Substitutions in a nanobody designed against an HTH asnC-type domain-containing protein

The starting design was a nanobody (VHH) modeled against an HTH asnC-type domain-containing protein from Pseudomonadota, where its three binding loops (CDRs) rested on two helical segments and an adjoining loop. All structures and binding outcomes described here were computed from models of the complex, and none was measured.

Target sequence: MDKADRILLEALQADSRRPIVELAEYAGLSSSACHRHIRMLESEGYIEGYGARLDPERLGLGLHALVEISLTRQSREAMDAFEEAVGRFDDILSCDLTSGAADYVIRVAAPDLAAFDDIHRNCLAQLPGVSAMRTSFVIRQIKPWRGYPVPER

Starting nanobody sequence: EVQLLESGGGEVQPGGSLRLSCAASGSTISYQRMSWYRQAPGKQREWVSTIRGSGGTHYAESVKGRFTISRDNAKNTLYLQMSSLRAEDTAVYYCARLIDRYDSGEYEPDYWGQGTLVTVKP

In silico complex, binder last:
């Protein structure tokens, strides 16, 4: 990955709708070379895809929760069953296997506590092998996720 | 294992209505993403409608406004209310449970019912 590729990744992460002419100017490339570099970054997997970033407040999803999960057993079978079950529920926005006291951290968003209670009873409580569950509600988001830094080689 | 059993198919006149049911057993489909698909003779299986865990619904353009997907979580049953039926709706209808393929970011069917035949006759 060269300097031009780094510039393209940074620019695309900030705004992927930039015209090719603008991207080429940033990277010091012709438009055709810029297009080839972007296709290469996509084919090599540096760019996983494109999507819109949404404002949860405008969607009416003002209640956010982080749910720490501990399993009864940390065997491969128990973890596979839990992870499969996570994949069946739209209401689970993300799930990470973590080190530390909890095995997983799940993120959910809901309009209010009543809707969260529905998610808890009907989704989270159905997850297999759970020995403990600790919910923390996000009071305020201080620094939103802005993407990754593109490291120098 | 989850089992999905479709029912409610049959013969109907053009402009008629039918309600398909998909009863789940062995595992819950409550609050999960579920879909209806259909396969006409000699054609590929095609997507008809999806209901999200939260209850949001989506429809193929060819059925929008005529079909309604719904679910009764207490009965562990998915429904497809079909109205204003046309000859082109003749097909075997399948319900499917979906799973998020983490590596693709897309939901895909991983369990299918046996299907129920809907025939729209003149």
């Amino acid at each position: 990955m060269d300097k031009a590729d780094r510039i393209l990744l940074e620019a695309l992460q900030a705004d992927s709708r930039r015209p090719i002419v603008e991207l080429a100017e940033y990277a010091g490339l012709s438009s055709s070379a810029c297009h080839r570099h972007i296709r290469m970054l996509e084919s090599e997997g540096y760019i996983e895809g494109y999507g819109a970033r949404l404002d949860p407040e405008r969607l009416g999803l003002g209640l956010h929760a982080l749910v720490e999960i501990s399993l009864t057993r940390q065997s491969r079978e128990a973890m596979d069953a839990f992870e499969e079950a996570v994949g069946r529920f739209d209401d689970i926005l993300s799930c990470d296997l973590t080190s530390g006291a909890a095995d997983y951290v799940i993120r959910v968003a809901a309009p209010d506590l009543a809707a969260f209670d529905d998610i808890h009873r009907n989704c989270l409580a159905q997850l297999p092998g759970v020995s403990a569950m600790r919910t923390s509600f996000v009071i305020r988001q201080i620094k939103p996720w802005r993407g990754y830094p593109v490291p120098e080689r | 294992e989850v089992q999905l059993l479709e029912s409610g198919g049959g013969e109907v006149q053009p402009g008629g209505s039918l309600r398909l049911s998909c009863a789940a057993s062995g595992s819950t489909i409550s609050y999960q993403r579920m879909s209806w698909y259909r396969q006409a003779p000699g054609k590929q299986r095609e997507w008809v409608s999806t209901i999200r865990g939260s209850g949001g619904t989506h429809y193929a353009e060819s059925v929008k406004g005529r079909f309604t997907i719904s679910r009764d979580n207490a009965k562990n049953t998915l429904y497809l209310q079909m109205s204003s039926l046309r000859a082109e709706d003749t097909a075997v209808y399948y319900c499917a449970r979906l799973i998020d393929r983490y590596d693709s970011g897309e939901y895909e069917p991983d369990y299918w019912g046996q299907g129920t035949l809907v025939t729209v006759k003149p």

Residues are numbered sequentially along each chain, without an antibody numbering scheme. In CDR1, Tyr31 hydrogen-bonded to target Asn122, Gln32 lay against target Arg88 and Phe89, and Arg33 formed a salt bridge with target Asp90. The backbone of CDR2 Gly53 also bonded to that aspartate. In CDR3, Ile99 covered target Gly87 and Arg88, Asp100 and Tyr102 bonded to the target backbone, and Tyr107 bonded to target Asp90. Binder Asp110 paired with target Arg88. Like charges also met, with binder Arg97 near target Arg88 and binder Asp110 near target Glu84.

Each mutant was built on the best design so far and compared with it. All substitutions were in the binder.

The p.Gln32Trp mutant was strongly disfavored by the calculation. Glutamine at this CDR1 position had fitted against target Arg88 and Phe89, whereas the tryptophan mutant could not be placed reliably. The rigid indole was probably too bulky for a space that suited a slender polar side chain.

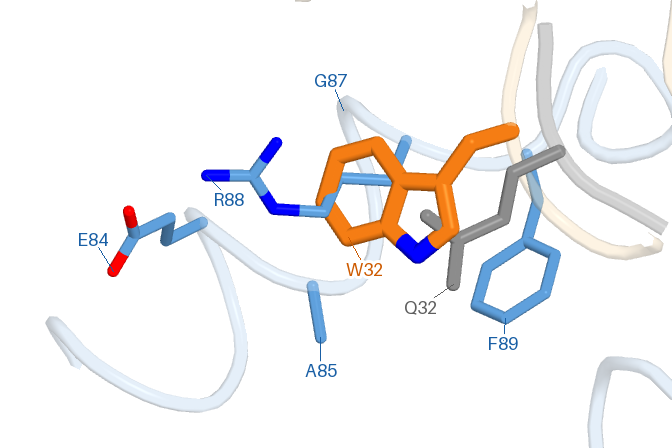
The p.Gln32Trp substitution is overlaid on the earlier pose near target Arg88 and Phe89, with the old side chain gray, the new one orange and target residues blue. Each close-up shows one of several predicted models, with close polar atoms joined by dashes; some don't hold up in repeat predictions, and the text doesn't count them.

Combining p.Arg97Gln, p.Asp100Asn and p.Tyr102Ala in CDR3 gave a large predicted loss. Binder Arg97 had touched target Arg88 despite their shared charge, Asp100 had paired its backbone with that of target Gly87, and Tyr102 had bonded to the backbone of target Glu83 and Gly87. No dependable complex emerged. Any relief of charge repulsion was apparently insufficient, but the loss could not be assigned to one substitution.

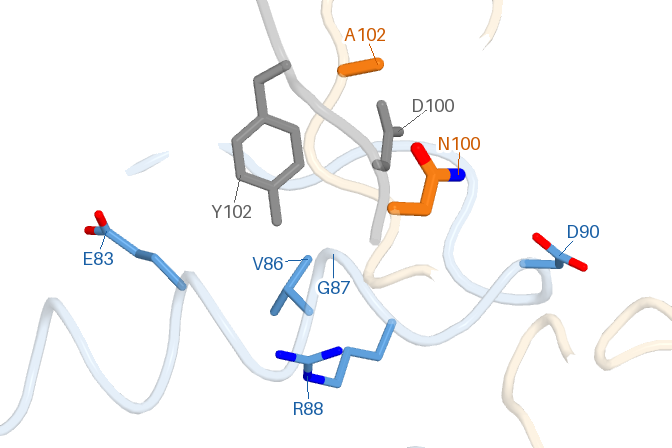
The p.Tyr102Ala and p.Asp100Asn substitutions are overlaid on the earlier pose near target Glu83, Gly87 and Arg88.

A mutant carrying p.Ser54Thr in CDR2 and p.Leu98Trp in CDR3 was heavily disfavored. The original serine had only grazed target Asp91, and the leucine target Arg88, yet the binding orientation became uncertain. Added bulk may have disturbed the loops, although such light contacts did not explain the result.

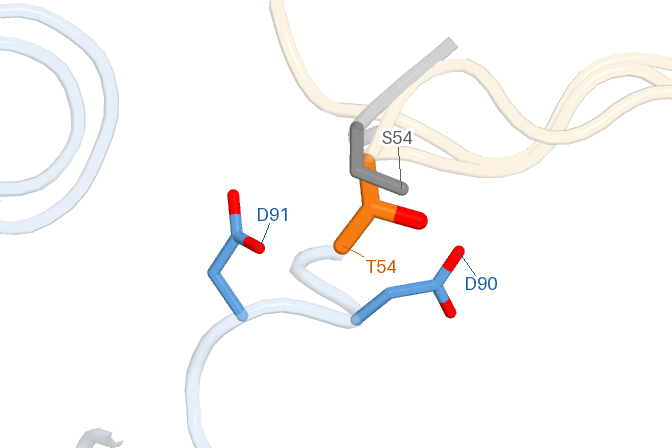
The p.Ser54Thr substitution is superimposed on the earlier pose beside target Asp90 and Asp91.

With p.Gly56Arg, the prediction was essentially unchanged. Neither glycine nor arginine at this CDR2 position made lasting contact with the target, so the new charge had no partner there. A backbone hydrogen bond appeared from binder Leu98 to target Arg88 without an overall advantage, and the starting design was retained.

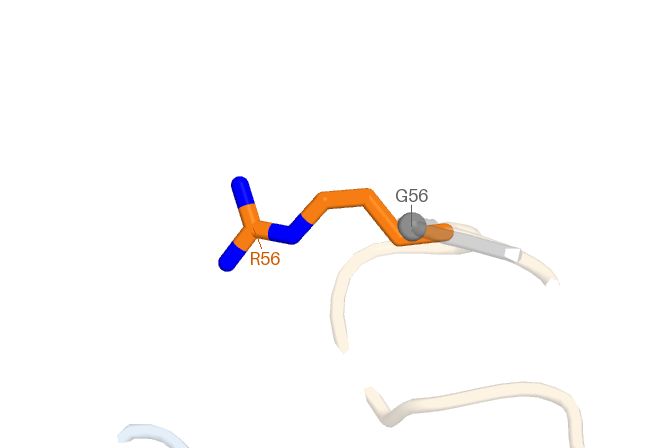
The p.Gly56Arg substitution is shown with no target residue near enough to draw.

Together, p.Met34Ile, p.Ile99Val and p.Asp100Tyr produced a large predicted loss. Met34 in CDR1 had made no steady target contact, while in CDR3 Ile99 had rested on target Gly87 and Arg88 and Asp100 had bonded to the same glycine. The mutant found no well-defined position. Either an altered fit over the target helix or altered packing within the nanobody could have been responsible.

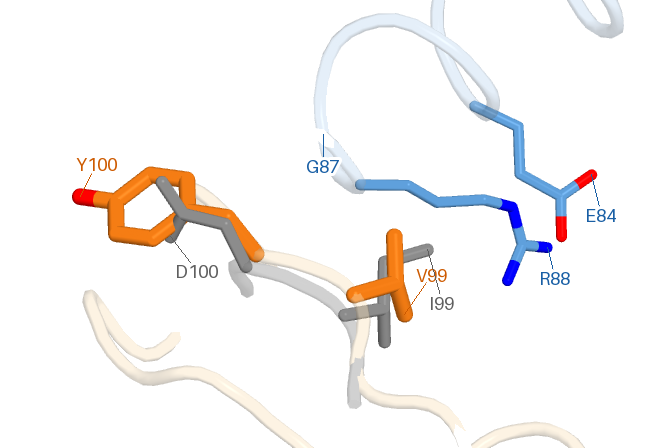
The p.Ile99Val and p.Asp100Tyr substitutions are shown with target Glu84, Gly87 and Arg88.

The pair p.Tyr31Gln and p.Tyr107His was strongly disfavored by the calculation. Binder Tyr31 had leaned on and bonded to target Asn122, and binder Tyr107 had bonded to target Asp90. Both replacements can form hydrogen bonds, but no convincing complex was obtained. Their shorter reach or smaller packing surface may have mattered at either site.

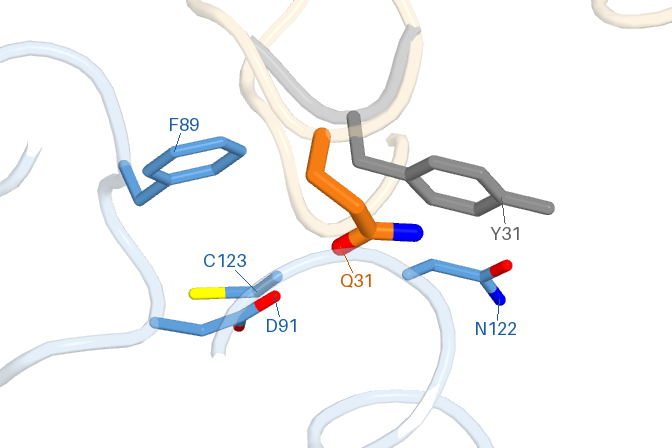
The p.Tyr31Gln substitution is overlaid on the earlier pose near target Phe89, Asn122 and Cys123.

On its own, p.Asp100Tyr gave a predicted loss. The aspartate had lain against target Gly87 and bonded to it backbone to backbone. Tyrosine could in principle make the same bond, so this contact did not explain why the mutant's placement became uncertain.

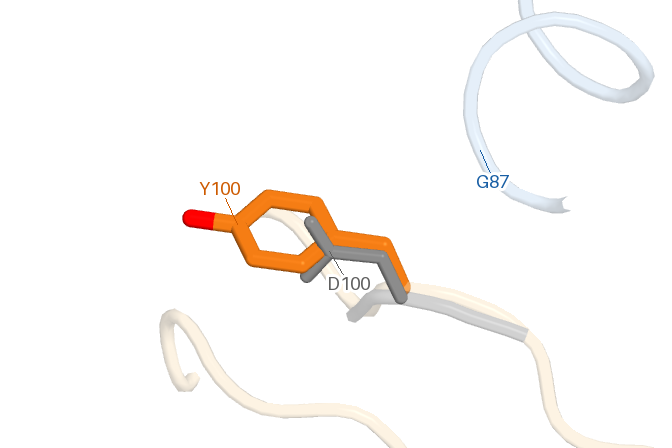
The p.Asp100Tyr substitution is shown beside target Gly87.

The p.Tyr107Lys mutant was disfavored. Although lysine might have paired with target Asp90, the tyrosine's former partner, it made no persistent target contact. Binder Tyr102 also lost its hold on target Glu83 and Gly87, while binder Leu98 gained a backbone bond to target Arg88. This suggested that the ring helped position CDR3 in a way that a flexible charged chain did not.

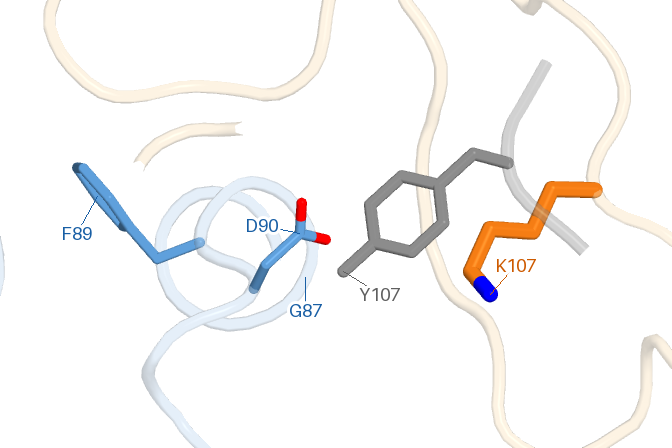
The p.Tyr107Lys substitution is shown with target Gly87, Phe89 and Asp90.

The combination of p.Gly55Ser, p.Asp100Tyr and p.Glu106Gly was favored by the calculation and became the best design so far. Binder Tyr100 kept the aspartate's backbone bond and packing at target Gly87, and positions 55 in CDR2 and 106 in CDR3 made no steady target contact before or after. Elsewhere, binder Ser54 gained hydrogen bonds to target Asp91 and the binder Leu98 backbone bonded to target Arg88, while binder Tyr102 released target Glu83 and Gly87. Because p.Asp100Tyr alone had been disfavored, the gain appeared to require one or both companion substitutions, perhaps through a change in loop shape.

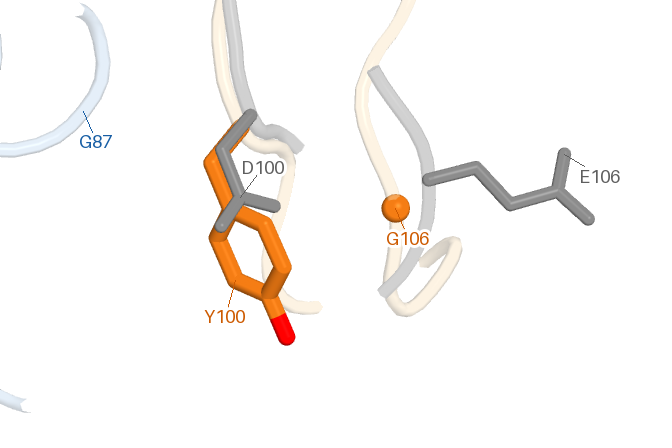
The p.Asp100Tyr and p.Glu106Gly substitutions are shown with target Gly87.

In this background, p.Ile99Val caused a large predicted loss. The isoleucine had nestled against target Glu84, Gly87 and Arg88, and with valine the nanobody no longer docked reliably. Glycine leaves a hollow on a helix surface, and valine, one carbon smaller than isoleucine, may have filled it less well.

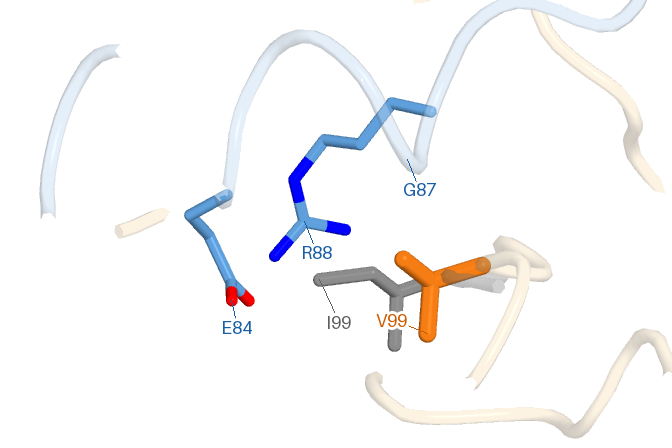
The p.Ile99Val substitution is shown against target Glu84, Gly87 and Arg88.

The mutant with p.Arg52Leu, p.Leu98Lys and p.Tyr107Asn was sharply disfavored. In the best design so far, CDR2 Arg52 formed a salt bridge with target Asp90, CDR3 Tyr107 lay against the same aspartate, and the binder Leu98 backbone bonded to target Arg88. The mutant had no trustworthy binding geometry. Leucine cannot form the salt bridge, which was a plausible cause, though not one separated from the other changes.

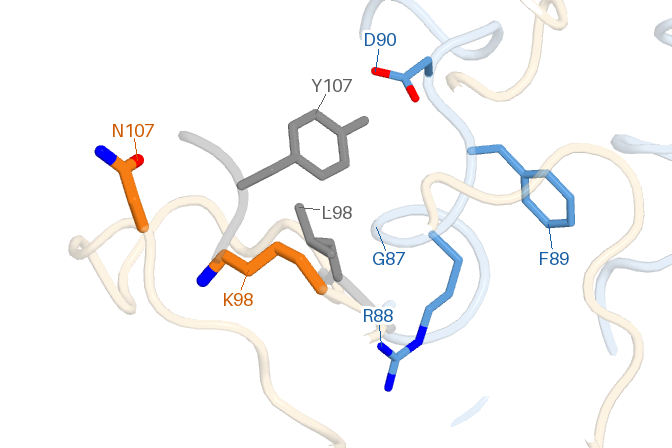
The p.Tyr107Asn and p.Leu98Lys substitutions are overlaid on the earlier pose near target Arg88 and Asp90.

Introducing p.Gly56Leu brought a predicted gain, and the substitution was carried forward. Like glycine, the leucine had no regular contact with the target. However, binder Tyr31 gained a hydrogen bond to target Asp118 and packing against target Asp118 and Cys123, while binder Ser54 lost its bonds to target Asp91 and binder Arg33 its packing against target Asp90. The benefit seemed indirect. Arginine here had been neutral in the starting design, so merely replacing glycine might not have been enough.

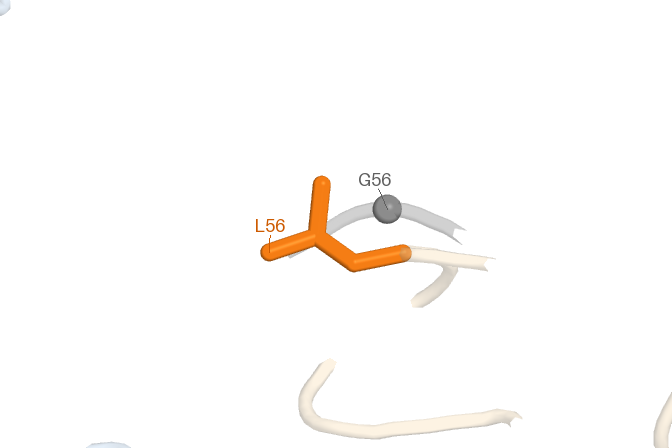
The p.Gly56Leu substitution is shown with no target residue within drawing range.

Pairing the reversion p.Ser55Gly with p.Leu98Ala led to a large predicted loss. Binder position 55 still made no steady target contact, and Ala98 kept the backbone bond to target Arg88. Binder Tyr31, however, lost its contacts with target Phe89 and Asp118, and new contacts from binder Arg33 and Tyr107 to target Asp90 did not compensate. The serine, the leucine or both may have supported the loop arrangement.

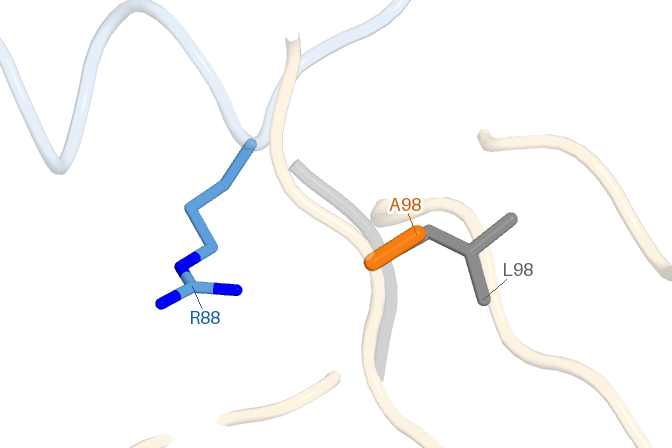
The p.Leu98Ala substitution is shown beside target Arg88.

A mutant combining p.Gly53Gln, p.Ile99Tyr and p.Tyr111Asp was strongly disfavored by the calculation. Binder Gly53 had only brushed target Asp91, whereas Ile99 had fitted against the target helix and CDR3 Tyr111 against target Arg88. The new complex could not be modeled with confidence. Crowding at position 99 or loss of the ring at 111 could have contributed, and offering the arginine another acidic partner did not rescue the combination.

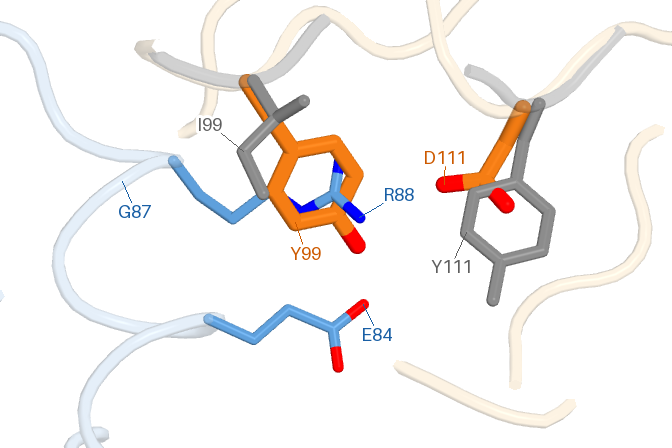
The p.Ile99Tyr and p.Tyr111Asp substitutions are superimposed on the earlier pose near target Glu84, Gly87 and Arg88.

The single substitution p.Arg52Asn gave a large predicted loss. Arginine had both packed against and formed a salt bridge with target Asp90, and without it the nanobody's position was poorly defined. Asparagine is polar but short and neutral, suggesting that this site needed reach, positive charge or both.

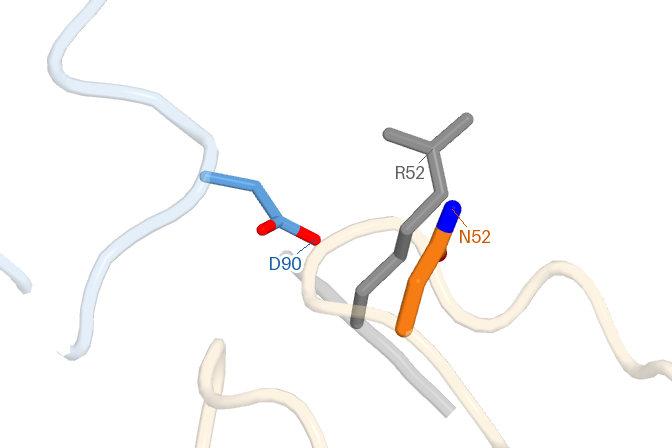
The p.Arg52Asn substitution is shown beside target Asp90.

The CDR3 pair p.Tyr102Lys and p.Tyr107Phe was favored, and both substitutions were kept. Binder Tyr102 had by then only skimmed target Glu48, and lysine made no sustained contact. Phenylalanine gave up the hydrogen bonds from binder Tyr107 to the backbone of target Phe89 and Asp90 but still lay against that aspartate. Binder Gln32 also gained a hydrogen bond to target Gln126. The ring at 107 thus seemed more important than its hydroxyl, although neither substitution could be credited alone.

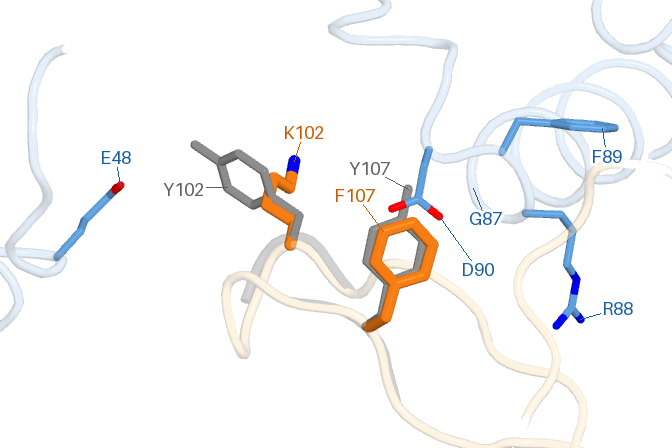
The p.Tyr107Phe and p.Tyr102Lys substitutions are shown with target Glu48, Phe89 and Asp90.

With p.Ser30Leu and p.Ile99Asn, the result was a predicted loss. In CDR1, Leu30 kept the backbone bond to target Gln126 and added packing against target Asn122. Binder Asn99 still touched target Gly87 and Arg88 and exchanged packing for hydrogen bonds at target Glu84. However, binder Tyr31 lost its bond to target Asp118, and target Arg88 lost its bond to binder Leu98 and its salt bridge with binder Asp110. The new contacts apparently did not repay those surrendered.

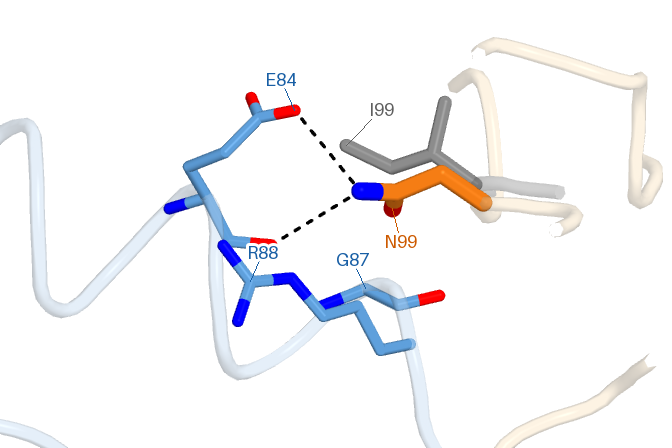
The p.Ile99Asn substitution is shown with target Glu84, Gly87 and Arg88.

The best design overall carried p.Gly55Ser, p.Gly56Leu, p.Asp100Tyr, p.Tyr102Lys, p.Glu106Gly and p.Tyr107Phe. It showed a large predicted gain over the starting design, and its interface was modeled with confidence.

Final nanobody sequence: EVQLLESGGGEVQPGGSLRLSCAASGSTISYQRMSWYRQAPGKQREWVSTIRGSSLTHYAESVKGRFTISRDNAKNTLYLQMSSLRAEDTAVYYCARLIYRKDSGGFEPDYWGQGTLVTVKP

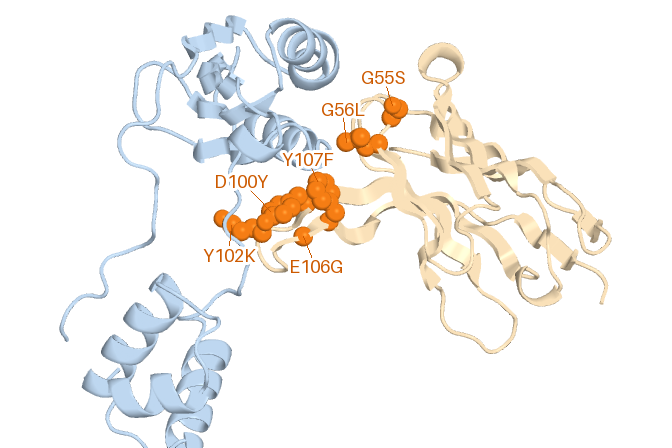
The whole final complex is shown with the target pale blue, the binder pale orange and side chains that differ from the start as orange spheres.

Taken together, the predictions favored a binder that enclosed target Gly87, Arg88 and Asp90. At the helix, this meant the hydrophobic shape of isoleucine at binder position 99, flanked by backbone hydrogen bonds from Leu98 and Tyr100, with binder Asp110 and Tyr111 supplying an acid and a ring for target Arg88. Target Asp90 was best met by long, positive side chains at binder positions 33 and 52 and an aromatic ring at 107, which needed no hydroxyl. In CDR1, the favored design used Tyr31 to span target Phe89, Asp118, Asn122 and Cys123, and the slender Gln32 to reach target Gln126. It also kept binder Ser55 and Leu56, whose influence appeared indirect.

The predictions argued most directly against tryptophan at binder position 32, asparagine at 52, valine at 99 and lysine at 107. Replacing binder Tyr31 or Leu98 was also disfavored, though only ever tested alongside other substitutions, as was a combination that added polar contacts at position 99 while losing those around target Arg88.